# Designing a minibinder for a Klebsiella YjeJ family protein

The target is a YjeJ family protein from Klebsiella grimontii, or possibly one domain of it. Every structure and binding effect described here is computed, and none is measured.

Target sequence: MQNTLKGFNTAVIKHEDHFLALLLKVKSQNDICQTYYLQAPHLADLCLILQSRINLVAQRISEEGDTYKEKLNNINEIIIAETPEIEISEIEEPDSGQRITSLTFAPGNASAKIVVVLQNKKTIIFNIDDTQVDALSVAIQQALINSNENDLMQNIYFDMKYLMLYTVDLSKEKKYFISTTYSRRLENHFI

Starting minibinder, 94 residues: SQEEIERLIKEVLRRAKEESVEEVKKFILENIPPNNYGLAHDILMVAYLKVRRAYFKAKEEGSPEAEEYKKEAKKLAKVLEFIAKLIRARAKKR

Here is the predicted structure of the unmutated complex.
């Protein structure tokens, strides 16, 4: 199964003030929404992959100039408009079958394919277009900051100092997604 | 050729295991065309994520190999950071 993203949303799920998972809800081009859960090791891999692609986005801006910047601006507007709502049940009663247990990076020319295996054994292939990588990276970072997970964020990026936190300035302004929610009351059996 | 460039990037990986970070940086500057820094970064990132996963597994198991994986991962991270800086520097020059 291959998914090209139309929109996404994030939240941090905690148990007793400790990071449990990042909730990632994606909307595909056919408007189907799916919710996935990333624990720290796989969240770290995703963050590093996104930062890697952000470097290539910066290079493409330098090569194509305003044409590519306008494309990025248009995509950002779509991502914001297509942000799926996170249901409270997805935070309070997370489906452990949707927990990511394996994440593999398959780089492409203008996109990153990420092959994911879920706890329920299904395999999902995400196709994250390079036009979306900055927005997704910012959304994850905001979710971690807003939930007071700065130490986790540092641990994710510290070994790779400064691949990270590069933000593409599409109009000389930063664009951010607002992280929505998290819950402190989770069932013990979730992971 | 594309095939020759991929061979040179695989050589970067091989050298990263045995040579200093500075020697590997020099090899990259002398041999990898700037148009292909992105491809080099992609290939090395795939390798880095594999080594990083091996490190955490060995560490969890208490394996003595964890320290070797940690050293390899840190070296690859420095090489990746160097390539990322080259990519960003070219983006600024336009």
């Amino acid at each position: 199964m291959q998914n090209t993203l139309k929109g996404f949303n994030t939240a941090v799920i905690k148990h007793e003030d400790h990071f449990l998972a990042l909730l990632l809800k994606v909307k595909s081009q056919n408007d189907i929404c799916q919710t996935y859960y990333l624990q720290a090791p796989h969240l770290a891999d995703l963050c590093l992959i996104l930062q890697s692609r952000i470097n290539l986005v910066a290079q493409r801006i330098s090569e194509e100039g305003d044409t590519y910047k306008e494309k990025l601006n248009n995509i950002n507007e779509i991502i914001i408009a297509e942000t799926p709502e996170i249901e409270i049940s997805e935070i309070e009663e997370p489906d452990s079958g949707q927990r990511i247990t394996s994440l593999t990076f398959a780089p492409g020319n203008a996109s990153a394919k990420i092959v994911v295996v879920l706890q329920n054994k299904k395999t999902i292939i995400f196709n994250i277009d390079d036009t979306q990588v900055d927005a997704l990276s910012v959304a994850i970072q905001q979710a971690l900051i807003n939930s007071n997970e700065n130490d986790l964020m540092q641990n994710i990026y510290f070994d790779m100092k400064y691949l990270m936190l590069y933000t593409v300035d599409l109009s000389k302004e930063k664009k951010y997604f607002i992280s929505t929610t998290y819950s402190r009351r989770l069932e013990n059996h979730f992971i | 050729s594309q095939e020759e460039i991929e061979r040179l990037i695989k050589e970067v990986l091989r050298r990263a295991k045995e040579e200093s970070v500075e020697e590997v940086k020099k090899f990259i500057l002398e041999n990898i065309p700037p148009n292909n820094y992105g491809l080099a970064h992609d290939i090395l990132m795939v390798a880095y994520l594999k080594v990083r996963r091996a490190y955490f597994k060995a560490k969890e198991e208490g394996s003595p190999e964890a320290e070797e994986y940690k050293k390899e991962a840190k070296k690859l991270a420095k090489v990746l950071e160097f390539i990322a800086k080259l990519i960003r520097a070219r983006a600024k020059k336009r």

The target's site runs along a helical stretch from P41 to E63, joined by strand residues F105 and P107 and a patch around M160. The binder faces it with its third and fourth helices. Each candidate adds mutations to the template, the best design so far. Residues belong to the binder unless marked as the target's.

## 1. L49->I and R90->F

Does the candidate with L49->I and R90->F improve on the template's predicted binding? No, it declines sharply.

In the template, L49 on helix 3 rests against the target's D45, I49 and F105, while R90 on helix 4 only grazes the target. The candidate has no reliable pose. Isoleucine branches close to the backbone and may fit poorly here, but either mutation could be responsible.

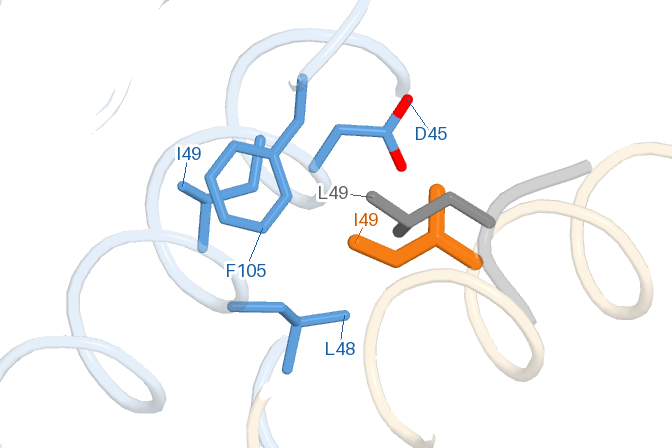
L49->I beside target D45, L48, I49 and F105, with the old side chain gray, the new one orange and target residues blue. Dashes in these pictures mark polar contacts in a single prediction; some don't hold up in repeat predictions, and the text doesn't count them.

## 2. L39->M and R90->N

Where do L39->M and R90->N belong: stronger binder, weaker binder or no change? Stronger, by prediction, and this candidate becomes the template.

Neither leucine nor methionine at 39 keeps a steady hold on the target. N90 gives up arginine's light touch on target Q59 and S62, and R88 loses its hydrogen bond to the backbone of target Y162. These contacts do not explain the gain.

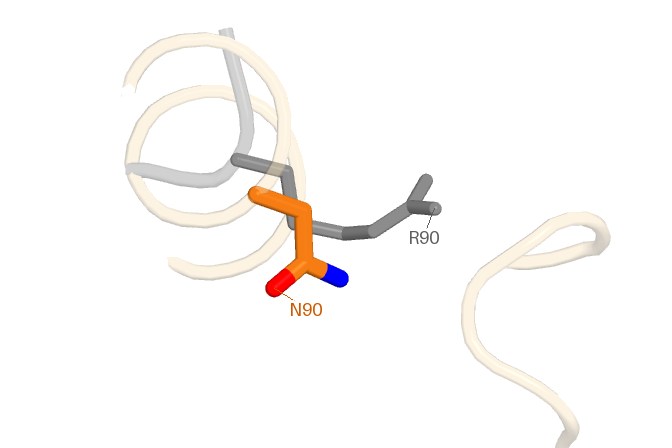
R90->N, with the old binder laid onto the new pose and no target residue close enough to draw.

## 3. V46->A and Y55->F

Are V46->A and Y55->F predicted to strengthen or weaken binding? To weaken it greatly.

V46 sits against target F105 and P107, whereas the smaller alanine reaches only F105. M45 and L49 also lose target F105, and position 55 has no steady contact in either form. Thinner hydrophobic packing plausibly outweighs the new hydrogen bonds to target N55 and Q59.

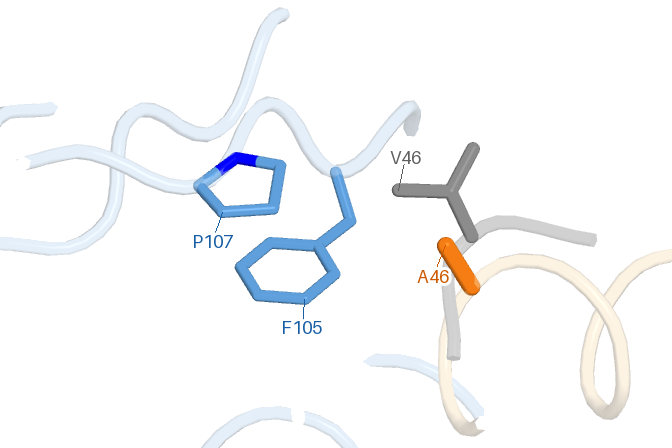
V46->A beside target F105 and P107.

## 4. Y48->N and A77->V

With Y48->N and A77->V, is binding expected to beat the template's? No, it falls far below.

The ring of Y48 lies against target M160, but the short, polar asparagine merely brushes target L48. On helix 4, valine trades alanine's faint contacts around target M160 for a faint one with target Y157. Losing cover over that methionine is a likely cost.

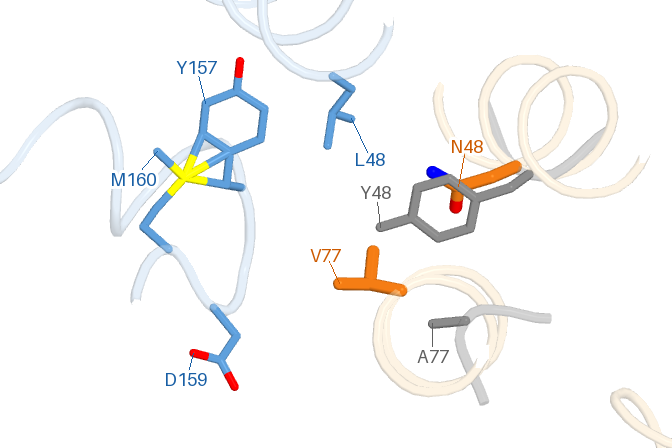
Y48->N and A77->V near target L48, Y157, D159 and M160.

## 5. D42->S and E81->K

Would you sort D42->S with E81->K as stronger, weaker or unchanged? Much stronger in the prediction, so both mutations enter the template.

D42 forms a salt bridge with target R53 and leans on target P107. Serine instead hydrogen-bonds to target S52 and R53 and nestles against target F105 and P107. K81 gives up glutamate's packing on target Y162 and only skims target F158 and M160.

The pose shifts, adding hydrogen bonds from the N35 and G38 backbones to target Q59 and from H41 to target N55, although L49 and R52 lose some packing. A small hydroxyl side chain may let helix 3 seat more closely, but its share cannot be separated from the lysine's.

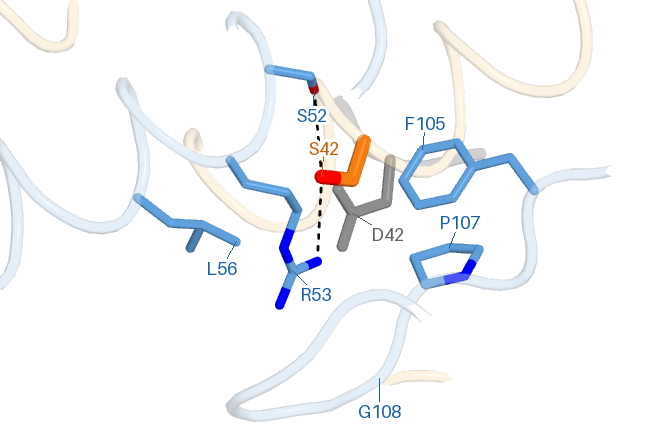
D42->S among target S52, R53, F105 and P107.

## 6. S42->P and A84->G

Should S42->P and A84->G tighten or loosen predicted binding? They loosen it considerably.

P42 still meets target P107 but loses serine's hydrogen bonds to target S52 and R53. Position 84 stays in slight contact with target N55. Proline has no hydroxyl, and both proline and glycine tend to destabilize helices, so bonding and fold may suffer together.

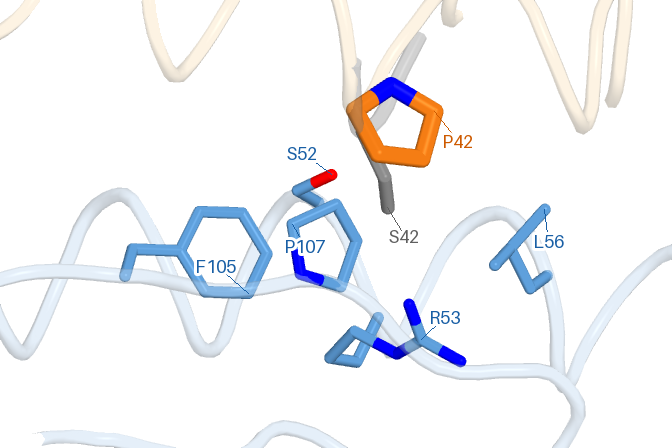
S42->P near target S52, R53, F105 and P107.

## 7. V46->F and F56->W

Do V46->F and F56->W give better modelled binding than the template? No, far worse.

Tryptophan turns a glancing contact with target M164 into packing on target L163 and M164. F46, however, loses target P107, while S42 and M45 lose target F105. Candidates with a smaller and a larger residue at 46 both disturb this patch, suggesting that valine's size suits it.

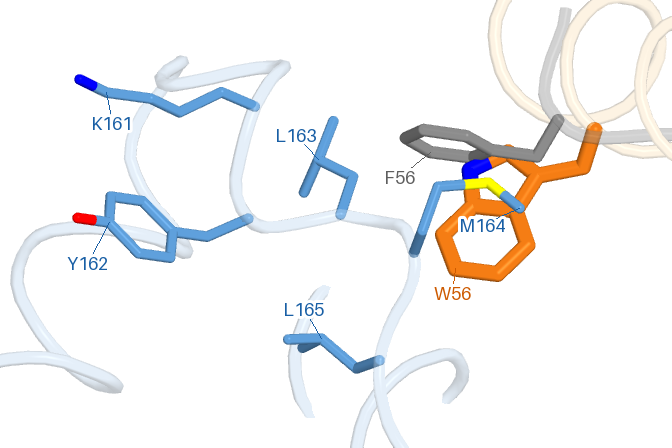
F56->W beside target Y162, L163 and M164.

## 8. M39->E and F56->K

Which bin takes M39->E with F56->K: stronger, weaker or no change? Weaker, by a wide predicted margin.

In the current pose, M39 lightly touches target R53, L56 and P107 through N109, and glutamate keeps only L56. K56 makes only faint contacts, and S42, Y48 and L49 all lose packing. A charge at 39 may sit badly beside this partly nonpolar surface, though this pair alone cannot show it.

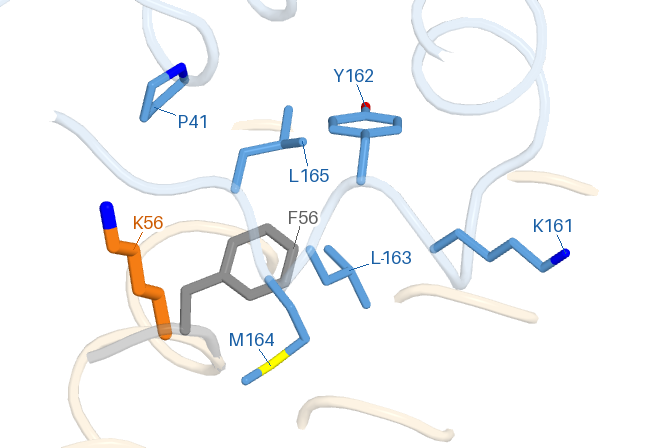
F56->K near target P41, L163, M164 and L165.

## 9. I43->P and I87->F

Is the candidate with I43->P and I87->F predicted to bind more strongly or more weakly? Much more weakly.

I43 only grazes target P107, while I87 lies against target N55 and Q59. No dependable pose emerges for the candidate. Proline could distort helix 3 beside S42, or the larger ring could crowd the target helix.

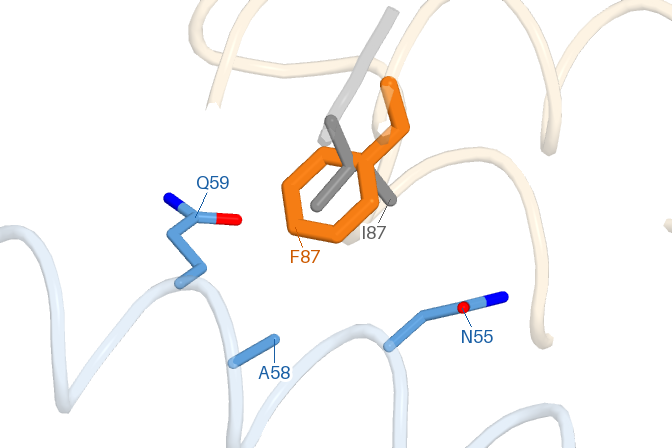
I87->F beside target N55, A58 and Q59.

## 10. Y37->N and A77->S

Does predicted binding improve with Y37->N and A77->S? No, it declines.

N37 loses tyrosine's slight contact with target Q59. A77 now packs on target M160, but serine does not, and Y48 lets go of that methionine too. Together with the earlier valine candidate, this hints that 77 suits a side chain both small and nonpolar.

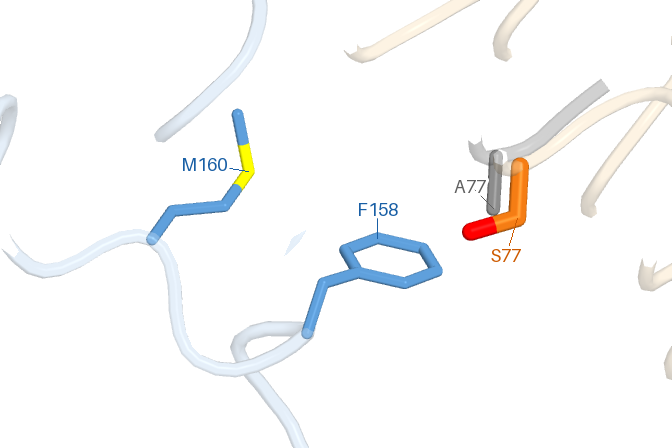
A77->S near target F158 and M160.

## 11. F56->I and I87->K

Stronger, weaker or unchanged: where do F56->I and I87->K fall? The prediction is far weaker.

The template's F56 hardly meets target M164, whereas I87 is well seated on target N55 and Q59. The candidate's pose is too uncertain to read. Both replacements of I87 accompany such uncertainty, so its compact hydrophobic shape may matter, though neither comes alone.

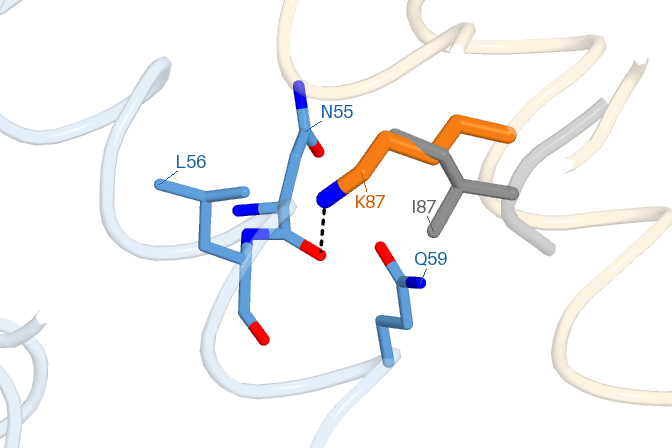
I87->K beside target N55, L56 and Q59.

## 12. K25->F and F56->K

Are K25->F and F56->K expected to strengthen or weaken binding? Neither; it stays about the same, and the template is kept.

Position 25, on helix 2, has no steady target contact before or after. K56 packs on target M164, which phenylalanine only brushes, probably using its long carbon chain. Since lysine is tolerated here, M39->E becomes the likelier cause of candidate 8's decline, unless F25 compensates.

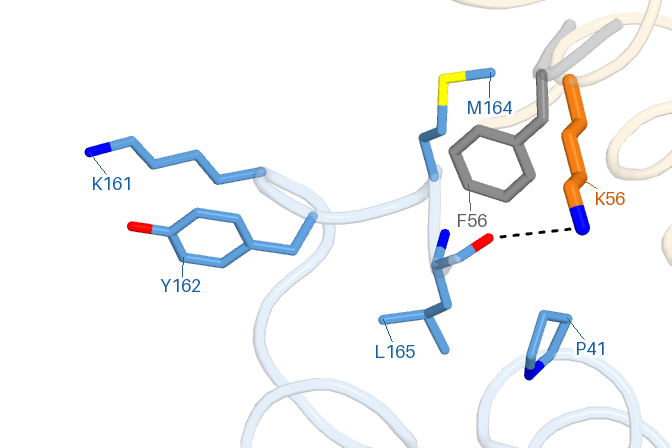
F56->K near target P41, Y162, M164 and L165.

## 13. R52->E and A91->G

Compared with the template, do R52->E and A91->G raise predicted binding? No, they lower it.

R52 only skirts target A44, L48 and M160, but glutamate brings a negative charge close to target D45. G91 loses alanine's light contact with target A58. The pose shifts, gaining some contacts while R94 loses its hydrogen bond to the backbone of target S62. Charge repulsion is a plausible contributor.

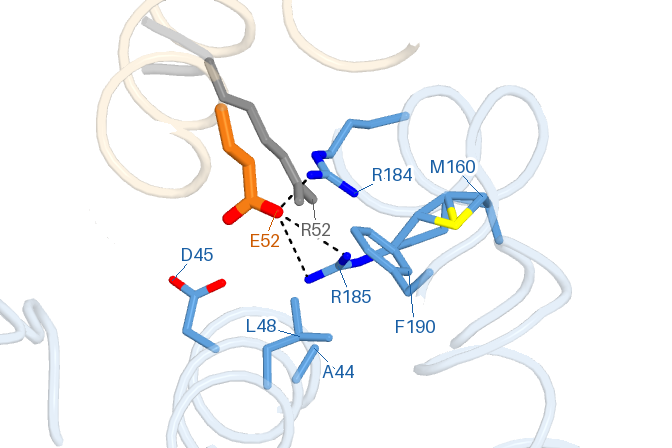
R52->E near target A44, D45, L48 and M160.

## 14. H41->T and F56->E

How would you class H41->T with F56->E: stronger, weaker or no change? Much weaker, as modelled.

H41 hydrogen-bonds to target S52 and N55, while threonine keeps only the packing on S52. E56 has no steady contact. The pose moves, and the S42 backbone loses its bond to target S52. Threonine is probably too short to stand in for histidine, though glutamate may add to the loss.

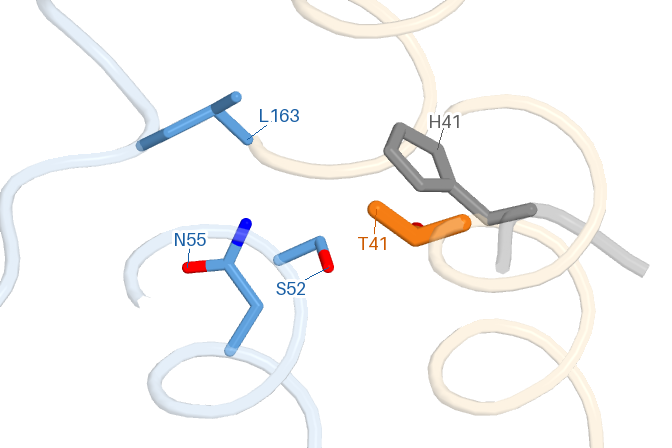
H41->T near target S52, N55 and L163.

## 15. M45->H and F56->L

Do M45->H and F56->L strengthen or weaken predicted binding? They weaken it severely.

M45 fits among target L48, S52 and F105, while F56 is peripheral. The candidate yields no trustworthy pose. A rigid, polar ring seems a poor substitute for flexible methionine in this largely hydrophobic spot, but the leucine's part is unknown.

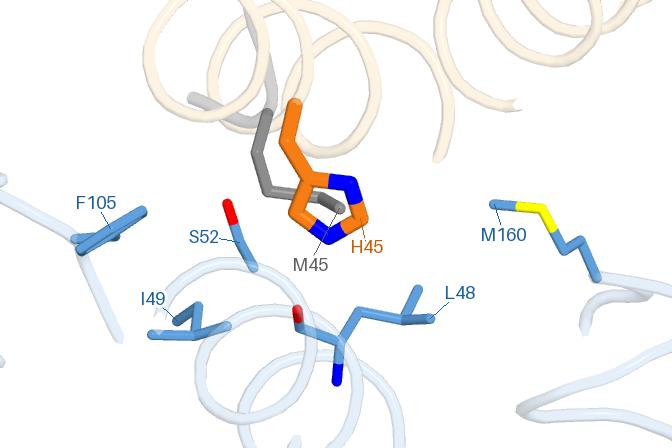
M45->H, with the candidate laid onto the earlier pose, near target L48, I49, S52 and F105.

## The best design and what the target wants

Candidate 5 is the best overall, carrying L39->M, D42->S, E81->K and R90->N. Its predicted binding is far better than the starting design's, and its interface is modelled with confidence.

Final sequence: SQEEIERLIKEVLRRAKEESVEEVKKFILENIPPNNYGMAHSILMVAYLKVRRAYFKAKEEGSPEAEEYKKEAKKLAKVLKFIAKLIRANAKKR

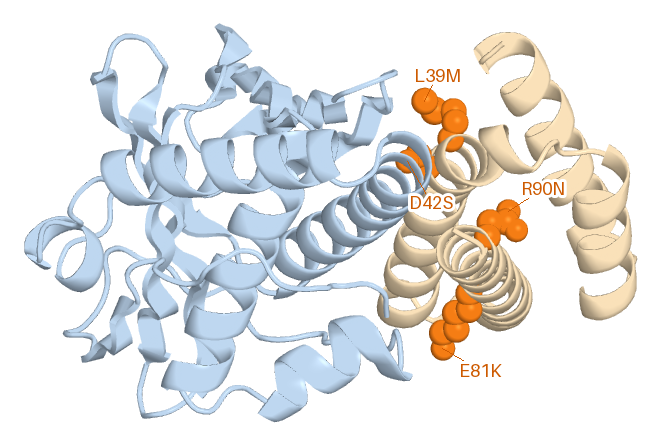
The final complex, with the target pale blue, the binder pale orange and side chains that differ from the start shown as orange spheres.

Because mutations come in pairs, preferences at single positions remain inferences. The predictions favor a polar center on helix 3, with histidine at 41 and a small serine at 42 bonding to target S52, R53 and N55. Beside it they favor hydrophobic packing: methionine at 45 and valine at 46 against the target's F105 and P107 patch, and leucine at 49 against its helix. Y48 and a small, nonpolar A77 cover target M160, and I87 rests on target N55 and Q59.

Around this core, R53 forms a salt bridge with target D45, the N35 and G38 backbones bond to target Q59, and R94 bonds to the target backbone at S62 and E63. Position 56 can accept lysine, at least alongside F25.

The predictions argue against proline at 42 or 43, glycine in helix 4, resizing V46, replacing I87 with a ring or a charge, and negative charge at 39 or 52. Extra hydrogen bonds at the edge do not appear to make up for a disturbed core.